Designing a nanobody against a thioesterase domain-containing protein

A binding site built mostly from beta strands poses a mixed chemical problem. Greasy side chains lie beside charged ones, and backbone groups need hydrogen-bond partners, so a binder must cover the nonpolar patches without stranding polar atoms. Here the target is a thioesterase domain-containing protein from Ferriphaselus amnicola, and the binder is a nanobody. Every complex described is a model, and every binding outcome is a prediction drawn from such models rather than a measurement.

Target sequence: MKFQGEIEYTITEHSSEHVLAEMPVRAGILNLDGVVNHGAILWFADACATLLAHGEDESTTAVEGFLTGISINADIVGNQRDGVLRALSKFIKNGSELNTVHTIITGTDEMLIADITTRYIVSK

Starting nanobody: EVQLQASGGGLVQAGGSLRLSCAASGRTSDIIATAWFRQAPGKEREFVTAILGNGGLASYTDSVKGRFTISRDNAKNTVYLEMNSLKPEDTAVYYCATNELSKGFRIRAAEDYAYWGQGTQVTVSS

In silico complex, binder last:
Amino acid sequence: MKFQGEIEYTITEHSSEHVLAEMPVRAGILNLDGVVNHGAILWFADACATLLAHGEDESTTAVEGFLTGISINADIVGNQRDGVLRALSKFIKNGSELNTVHTIITGTDEMLIADITTRYIVSK
Amino acid sequence: EVQLQASGGGLVQAGGSLRLSCAASGRTSDIIATAWFRQAPGKEREFVTAILGNGGLASYTDSVKGRFTISRDNAKNTVYLEMNSLKPEDTAVYYCATNELSKGFRIRAAEDYAYWGQGTQVTVSS
């Protein structure tokens, strides 16, 4: 059996302090049970968190622009079959060598879908 | 099971401040969200604020944004609500509540929260 999916999301706000994003729930991210694949949720959260950790200003990316993800910890406590998932990413720790980001994924009616923490090493 | 103890209420004059506490015991590792709700006499219980997840992201109802701050001390399993610039409209019984891990829940919906503390009265005089 082969799996093929398509993840589409939009960044709605990006600042030095947070990222907000939306991911429509479409057939390409549903699992065999017809709910959002957990991998899509993790991918969406990691994409938002890495965007936050890279920052807005590309002028600092030459030496310090390399991020290496070292961990993802997730509690996935909800799901849905349609609608839109929304992500909010904020720093727990924004250091010169280590970034830790907290991402909350919510769905319809602010249903809590996932609570995710990611950690990145910043290479110079 | 989670047990919650809310405290810190009292009588203050308008413009004053109070700090509420919600101490949790039992299976506290299962807590993802801790929320404060309030109920004024003759009114429905309404969402005030919640603190979410390991990173402590907060959600606030519009009427308290900029005046109330929710925070958490993980070492004490205690969530705090710092209430500043209090108004007579803030007079209510304040309740804290937490999720149950086995169920999804809407962050602002009181009926979706599984464990509740006893209320603490906040009275703001004009």
């Amino acid at each position: 059996m082969k799996f093929q999916g398509e993840i589409e999301y939009t960044i709605t706000e990006h600042s030095s302090e947070h990222v907000l994003a939306e991911m429509p729930v479409r057939a390409g991210i549903l699992n065999l049970d017809g709910v959002v694949n957990h991998g899509a949720i993790l991918w969406f959260a990691d994409a938002c968190a890495t965007l936050l950790a890279h920052g807005e200003d590309e002028s600092t990316t030459a030496v310090e622009g390399f991020l290496t993800g070292i961990s993802i910890n997730a509690d996935i406590v909800g799901n849905q079959r349609d609608g839109v998932l929304r992500a909010l990413s904020k720093f727990i720790k924004n250091g010169s060598e280590l970034n830790t980001v907290h991402t909350i994924i919510t769905g319809t009616d602010e249903m809590l879908i996932a609570d995710i923490t990611t950690r990145y090493i910043v290479s110079k | 099971e989670v047990q919650l103890q809310a405290s810190g209420g009292g009588l203050v004059q308008a413009g004053g401040s109070l700090r509420l506490s919600c101490a949790a015991s039992g299976r506290t590792s299962d807590i993802i969200a801790t929320a404060w709700f309030r109920q004024a006499p003759g009114k429905e219980r309404e969402f005030v604020t919640a603190i979410l997840g390991n990173g402590g992201l907060a959600s606030y109802t519009d009427s308290v944004k900029g005046r109330f701050t929710i925070s958490r001390d993980n070492a004490k399993n205690t969530v705090y609500l710092e209430m500043n610039s209090l108004k007579p409209e803030d007079t209510a019984v304040y309740y804290c509540a937490t999720n149950e891990l086995s169920k999804g829940f809407r962050i602002r919906a009181a009926e979706d929260y599984a464990y509740w503390g006893q209320g603490t009265q906040v009275t703001v005089s004009s």

Residues are numbered sequentially along each chain, not by an antibody scheme. At the start, the binder's Ile32 in CDR1 rests on the target's Asp75 and Val77, its CDR2 loop lies over target Lys90, His102 and Ile104, and its CDR3 loop runs along target Asp109 to Leu112. Each candidate is one edit to the best design so far, called the incumbent.

(1) Changing binder Gly55 to Met, in CDR2, is predicted to be very harmful. The glycine only grazes the target's Ile92 and His102, and with methionine the model finds no reliable binding arrangement. A long side chain may simply have nowhere to go. The starting design remains the incumbent.

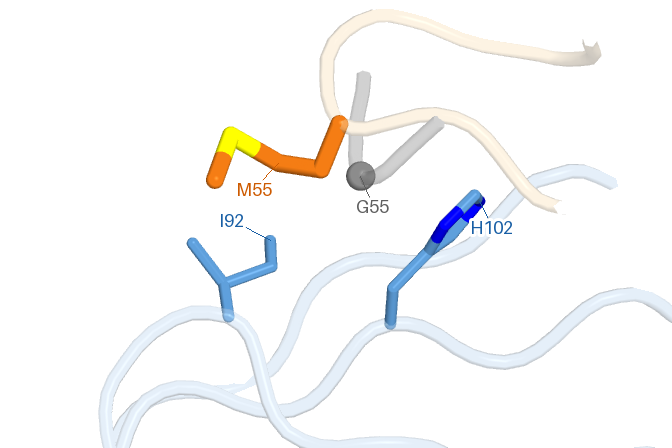
Gly55 to Met, laid onto the earlier design's pose near target Ile92 and His102, with the old side chain gray, the new one orange and target residues blue. Only one of the repeated predictions is pictured each time, with dashes for its possible hydrogen bonds; only those that persist from model to model count as bonds in the text.

(2) With binder Leu52 to Ser, also in CDR2, computed binding goes down sharply. Leucine lies against the target's Ile104, a pairing of two hydrocarbon side chains, whereas the serine variant cannot be placed with confidence. Small, polar serine probably leaves that greasy patch uncovered. The edit is dropped.

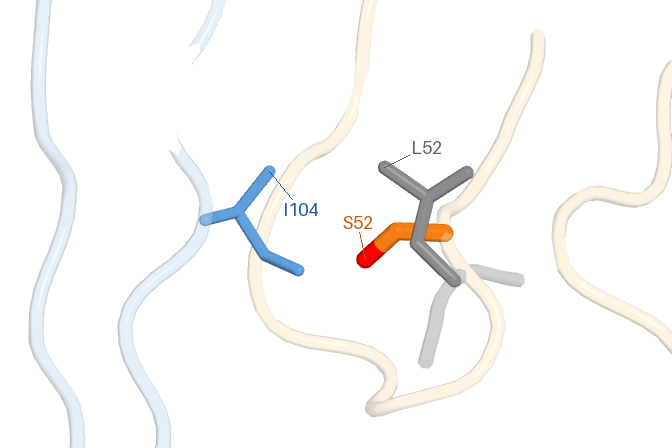
Leu52 to Ser, shown with target Ile104.

(3) The candidate carrying Phe105 to Tyr, in CDR3, is expected to be a much weaker binder and is set aside. Phenylalanine holds the target's Leu112 through both side-chain packing and a hydrogen bond between backbones. Tyrosine adds only a hydroxyl, yet no convincing complex emerges, suggesting that the ring's surroundings lack room or a partner for a polar tip.

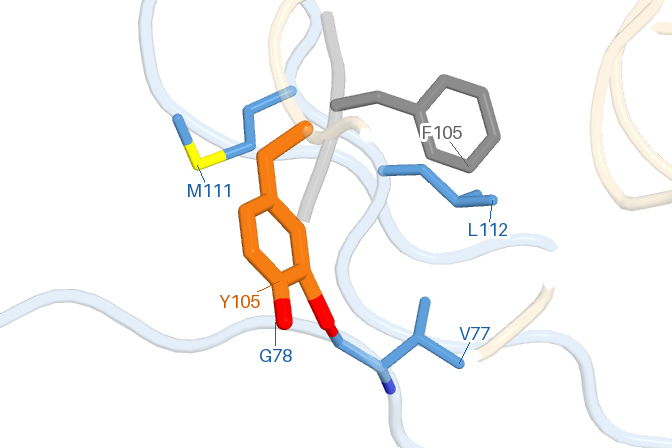
Phe105 to Tyr, with target Val77, Gly78, Met111 and Leu112.

(4) For binder Gly55 to Thr, predicted binding is far weaker, and the incumbent stays. The light contact with target Ile92 and His102 again gives way to an uncertain placement. Since both a long nonpolar residue and a short polar one fare badly, the loop probably needs glycine's small size or its unusual backbone angles.

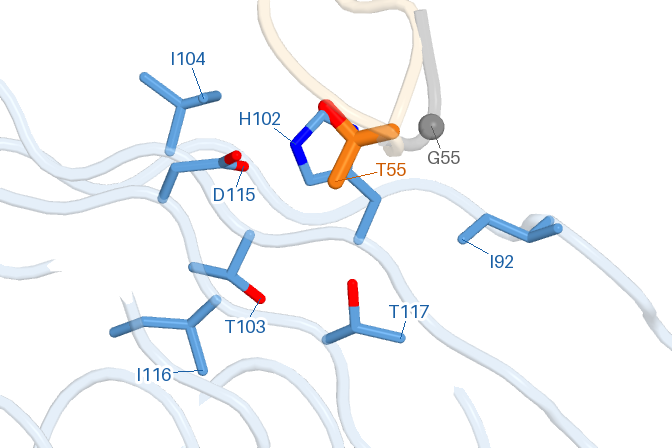
Gly55 to Thr, laid onto the earlier design's pose, with target residues including Ile92, His102, Ile104 and Asp115.

(5) Editing Arg106 to Gly in CDR3 sends computed binding steeply down. Arginine leans on the target's Asp109 and Met111, while the glycine variant has no dependable pose. Removing the side chain gives up that packing and may also loosen the loop between two residues that hydrogen-bond to the target's backbone. Arginine is retained.

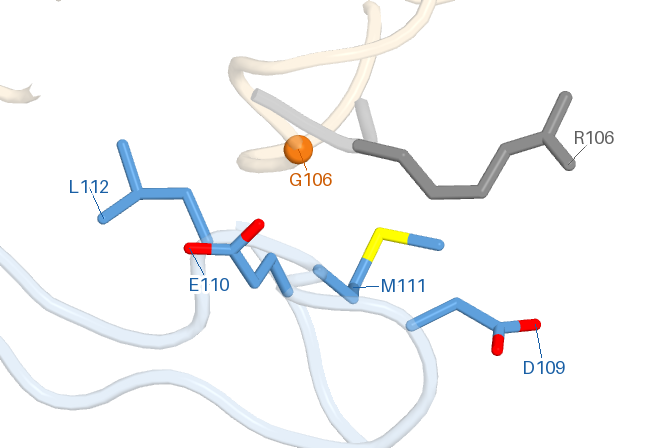
Arg106 to Gly, laid onto the earlier design's pose beside target Asp109, Glu110, Met111 and Leu112.

(6) Gly53 to Pro, in CDR2, is predicted to be severely harmful and is discarded. This glycine brushes target His102 and Asp115, and with proline the binder's position becomes uncertain. Such faint contacts explain little, but proline restricts the backbone and removes its NH, either of which could upset the loop.

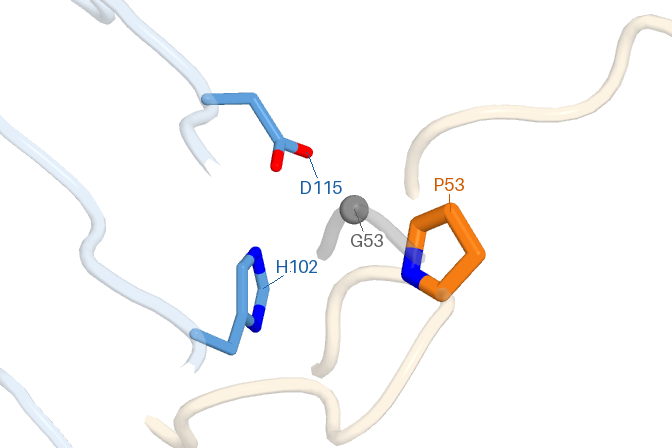
Gly53 to Pro, near target His102 and Asp115.

(7) The CDR3 edit Arg108 to His is predicted to be harmless, though no real improvement. Arginine forms a salt bridge with the target's Glu110, and histidine merely rests against the same residue. The charge pair therefore seems dispensable, perhaps because water competes for both partners. The incumbent keeps its arginine.

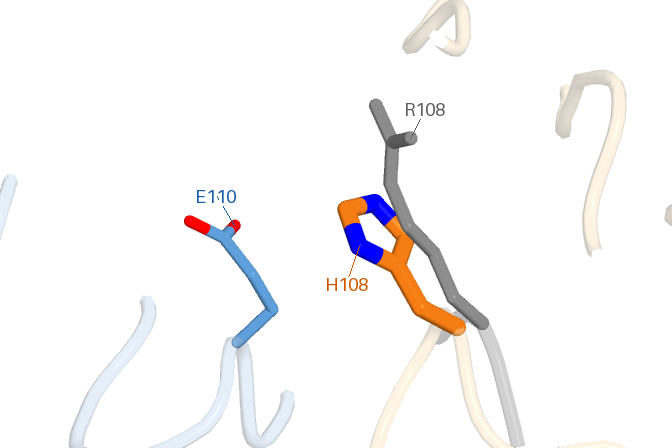
Arg108 to His, beside target Glu110.

(8) Replacing Ile107 with Glu in CDR3 makes predicted binding much weaker. Isoleucine packs against target Leu112 while its backbone hydrogen-bonds to that of target Glu110. The glutamate variant yields no trustworthy complex, plausibly because it puts a negative charge beside both a greasy residue and another acid. It is not carried forward.

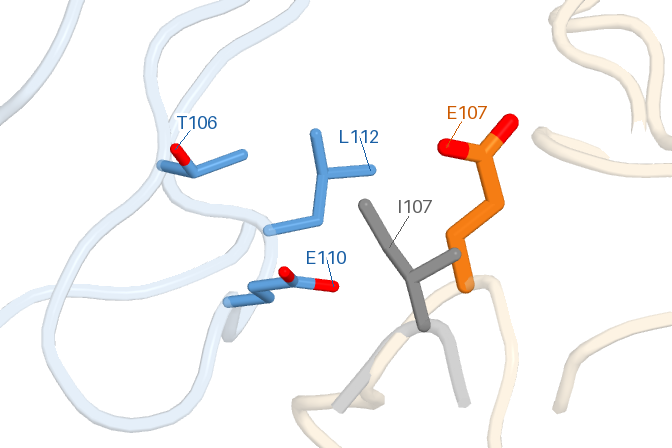
Ile107 to Glu, with target Thr106, Glu110 and Leu112.

(9) With Leu57 to Tyr in CDR2, the nanobody is expected to be a stronger binder. Leucine touches the target's Lys90, His102 and Ile104, whereas tyrosine keeps Ile104 and trades the two polar neighbors for Leu88. Its broad ring probably suits this more hydrophobic pair. Elsewhere, binder Ile32 gains packing against target Asp115, and the backbone of binder Gly53 hydrogen-bonds to the same aspartate. This candidate becomes the incumbent.

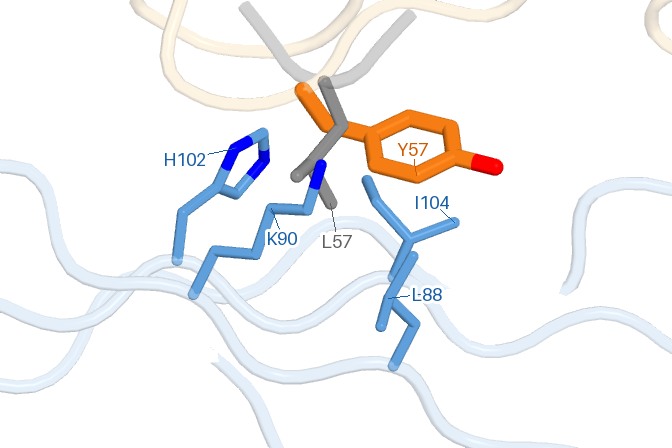
Leu57 to Tyr, among target Leu88, Lys90, His102 and Ile104.

(10) Computed binding goes down when Gly56 is changed to Gln in CDR2. Glycine scarcely meets target Lys90 and His102, while glutamine settles against Ile92 and His102. Binder Gly104 also gains a backbone hydrogen bond with target Val77, but binder Arg108 loses its packing on target Glu110. The added contacts do not explain the decline, which may reflect a cost of replacing glycine in this loop. Gly56 stays.

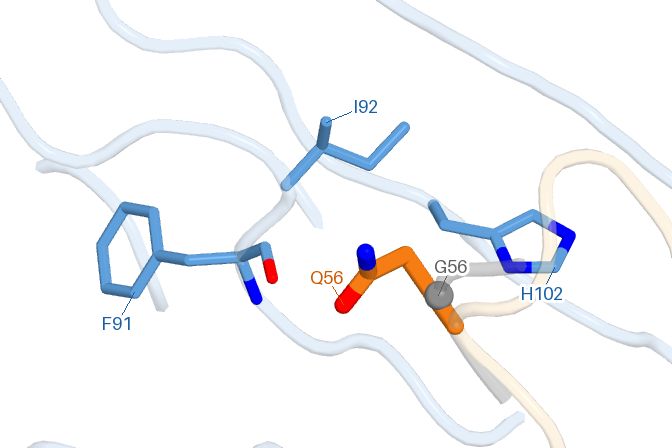
Gly56 to Gln, with target Phe91, Ile92 and His102.

(11) Enlarging binder Tyr57 to Trp is predicted to be harmful, so tyrosine is kept. Tryptophan still covers target Leu88 and Ile104 and also reaches His102. The backbone bond between binder Gly104 and target Val77 appears again, but binder Gly53 loses its bond to target Asp115. The bulkier ring may nudge CDR2 away from its preferred fit.

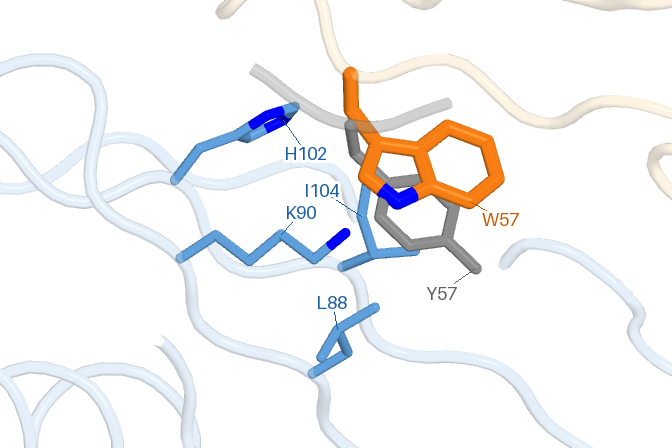
Tyr57 to Trp, among target Leu88, Lys90, His102 and Ile104.

(12) Lys103 to Val, in CDR3, is predicted to be helpful and gives the next incumbent. Both residues make only glancing contact with target Val77, so the effect is probably indirect, perhaps through valine's stiffer backbone preferences. Across the interface, the backbone of binder Gly56 now hydrogen-bonds to target Lys90, binder Tyr57 reaches target Thr106, and binder Ser59 hydrogen-bonds to target Glu110. Meanwhile, binder Ile32 leaves target Asp75 and Asp115, and binder Leu52 leaves target Ile104.

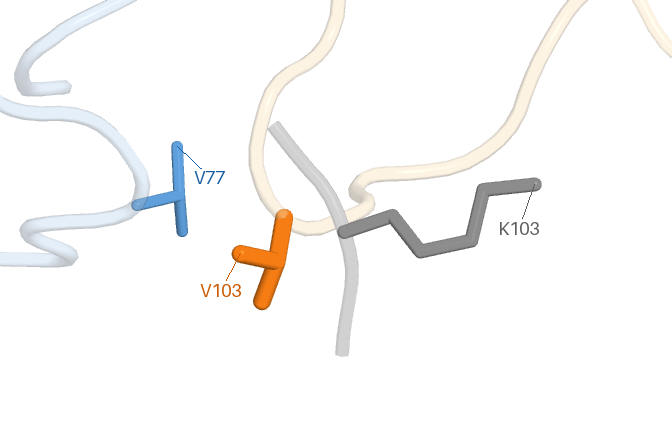
Lys103 to Val, near target Val77.

(13) Predicted binding is far weaker after binder Phe105 to Glu, and the edit is rejected. Phenylalanine supplies packing and a backbone hydrogen bond at target Leu112, whereas glutamate leaves the model without a credible pose. Together with the tyrosine result, this suggests that the position favors a wholly nonpolar side chain.

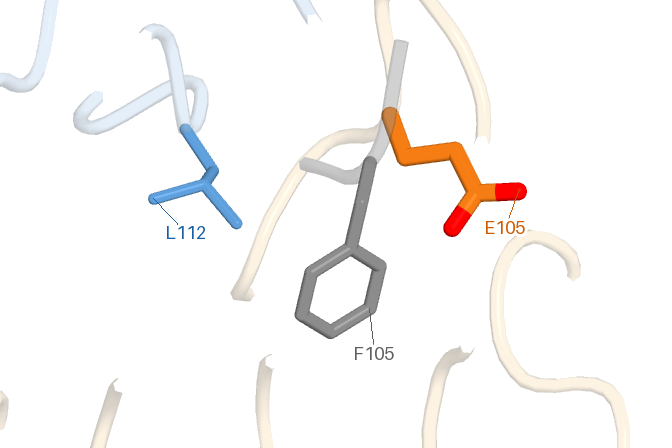
Phe105 to Glu, beside target Leu112.

(14) On changing Asn54 to Pro in CDR2, computed binding goes up. Asparagine only skims target Ile92 and His102, but proline packs against both. The backbone of binder Gly55 gains a hydrogen bond to His102, while binder Gly56 loses its bond to target Lys90. Proline probably offers a compact nonpolar surface and steadies the turn, in contrast to its effect one position earlier. This candidate takes over as incumbent.

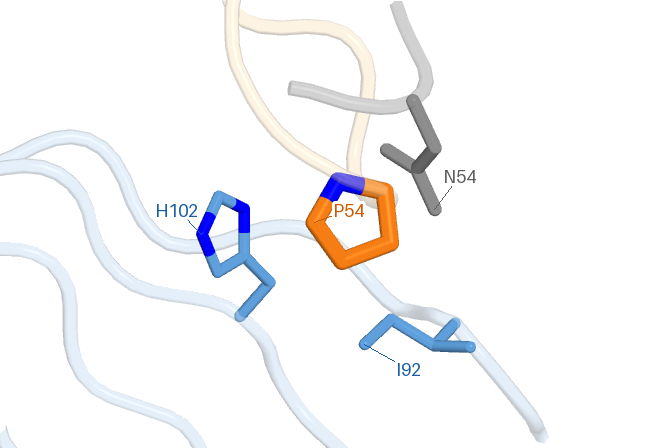
Asn54 to Pro, with target Ile92 and His102.

(15) The candidate with Gly104 to Leu in CDR3 is expected to be a weaker binder and is not adopted. In the incumbent, this glycine shares a backbone hydrogen bond with target Val77. Leucine preserves it and adds packing on target Met111. Binder Ile32 and Tyr57 also gain packing on target Asp115 and Glu110, respectively, and the backbone of binder Gly55 bonds to target Lys90. These gains leave the outcome unexplained, although loop strain is one possibility.

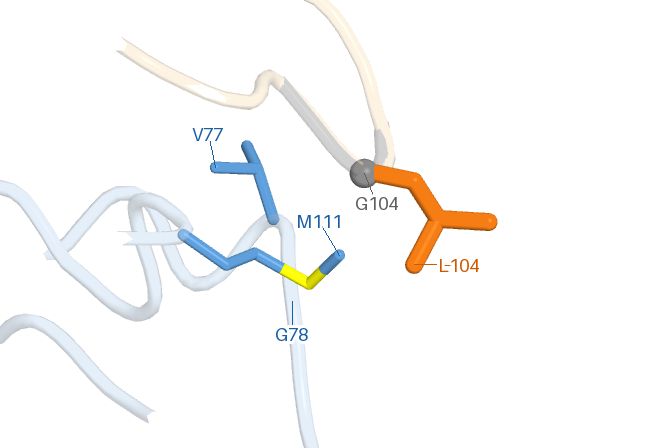
Gly104 to Leu, with target Val77, Gly78 and Met111.

The best design overall is candidate 14, which carries Leu57 to Tyr, Lys103 to Val and Asn54 to Pro. Its interface is modeled with confidence, and its predicted binding is far stronger than that of the starting nanobody.

Final nanobody: EVQLQASGGGLVQAGGSLRLSCAASGRTSDIIATAWFRQAPGKEREFVTAILGPGGYASYTDSVKGRFTISRDNAKNTVYLEMNSLKPEDTAVYYCATNELSVGFRIRAAEDYAYWGQGTQVTVSS

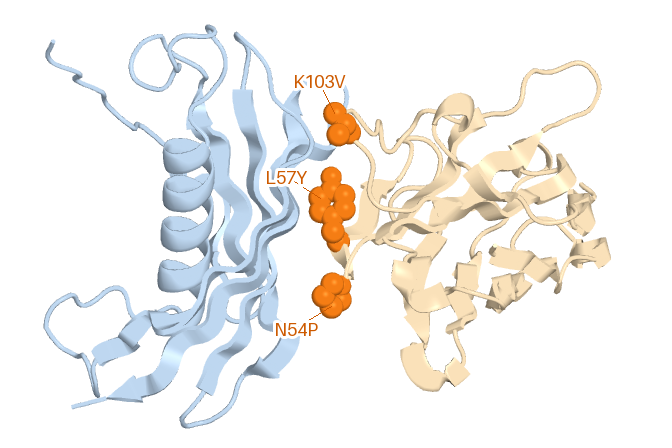
The whole final complex, with the target pale blue, the binder pale orange and the side chains that differ from the start as orange spheres.

The predictions favor a binder that combines backbone pairing with well-fitted nonpolar cover. In CDR3, the backbones of Gly104, Phe105 and Ile107 pair with target Val77, Leu112 and Glu110, respectively. Phe105 also covers target Leu112, and Leu101 rests on target Asp75 and Val77. Valine is preferred to lysine at binder position 103, and arginine to glycine at 106, while the salt bridge from 108 appears optional.

In CDR2, the models favor leucine at 52, which ends up against target Leu112, and proline at 54, against target Ile92 and His102. They prefer tyrosine at 57, where it spans target Leu88, Ile104 and Thr106 and joins binder Ser59 in hydrogen-bonding to target Glu110.

They disfavor the polar or charged replacements tried at binder positions 52, 105 and 107, the extra bulk of tryptophan at 57, and every replacement tried for the glycines at 53, 55, 56 and 104. On this surface, added contacts alone do not ensure stronger predicted binding.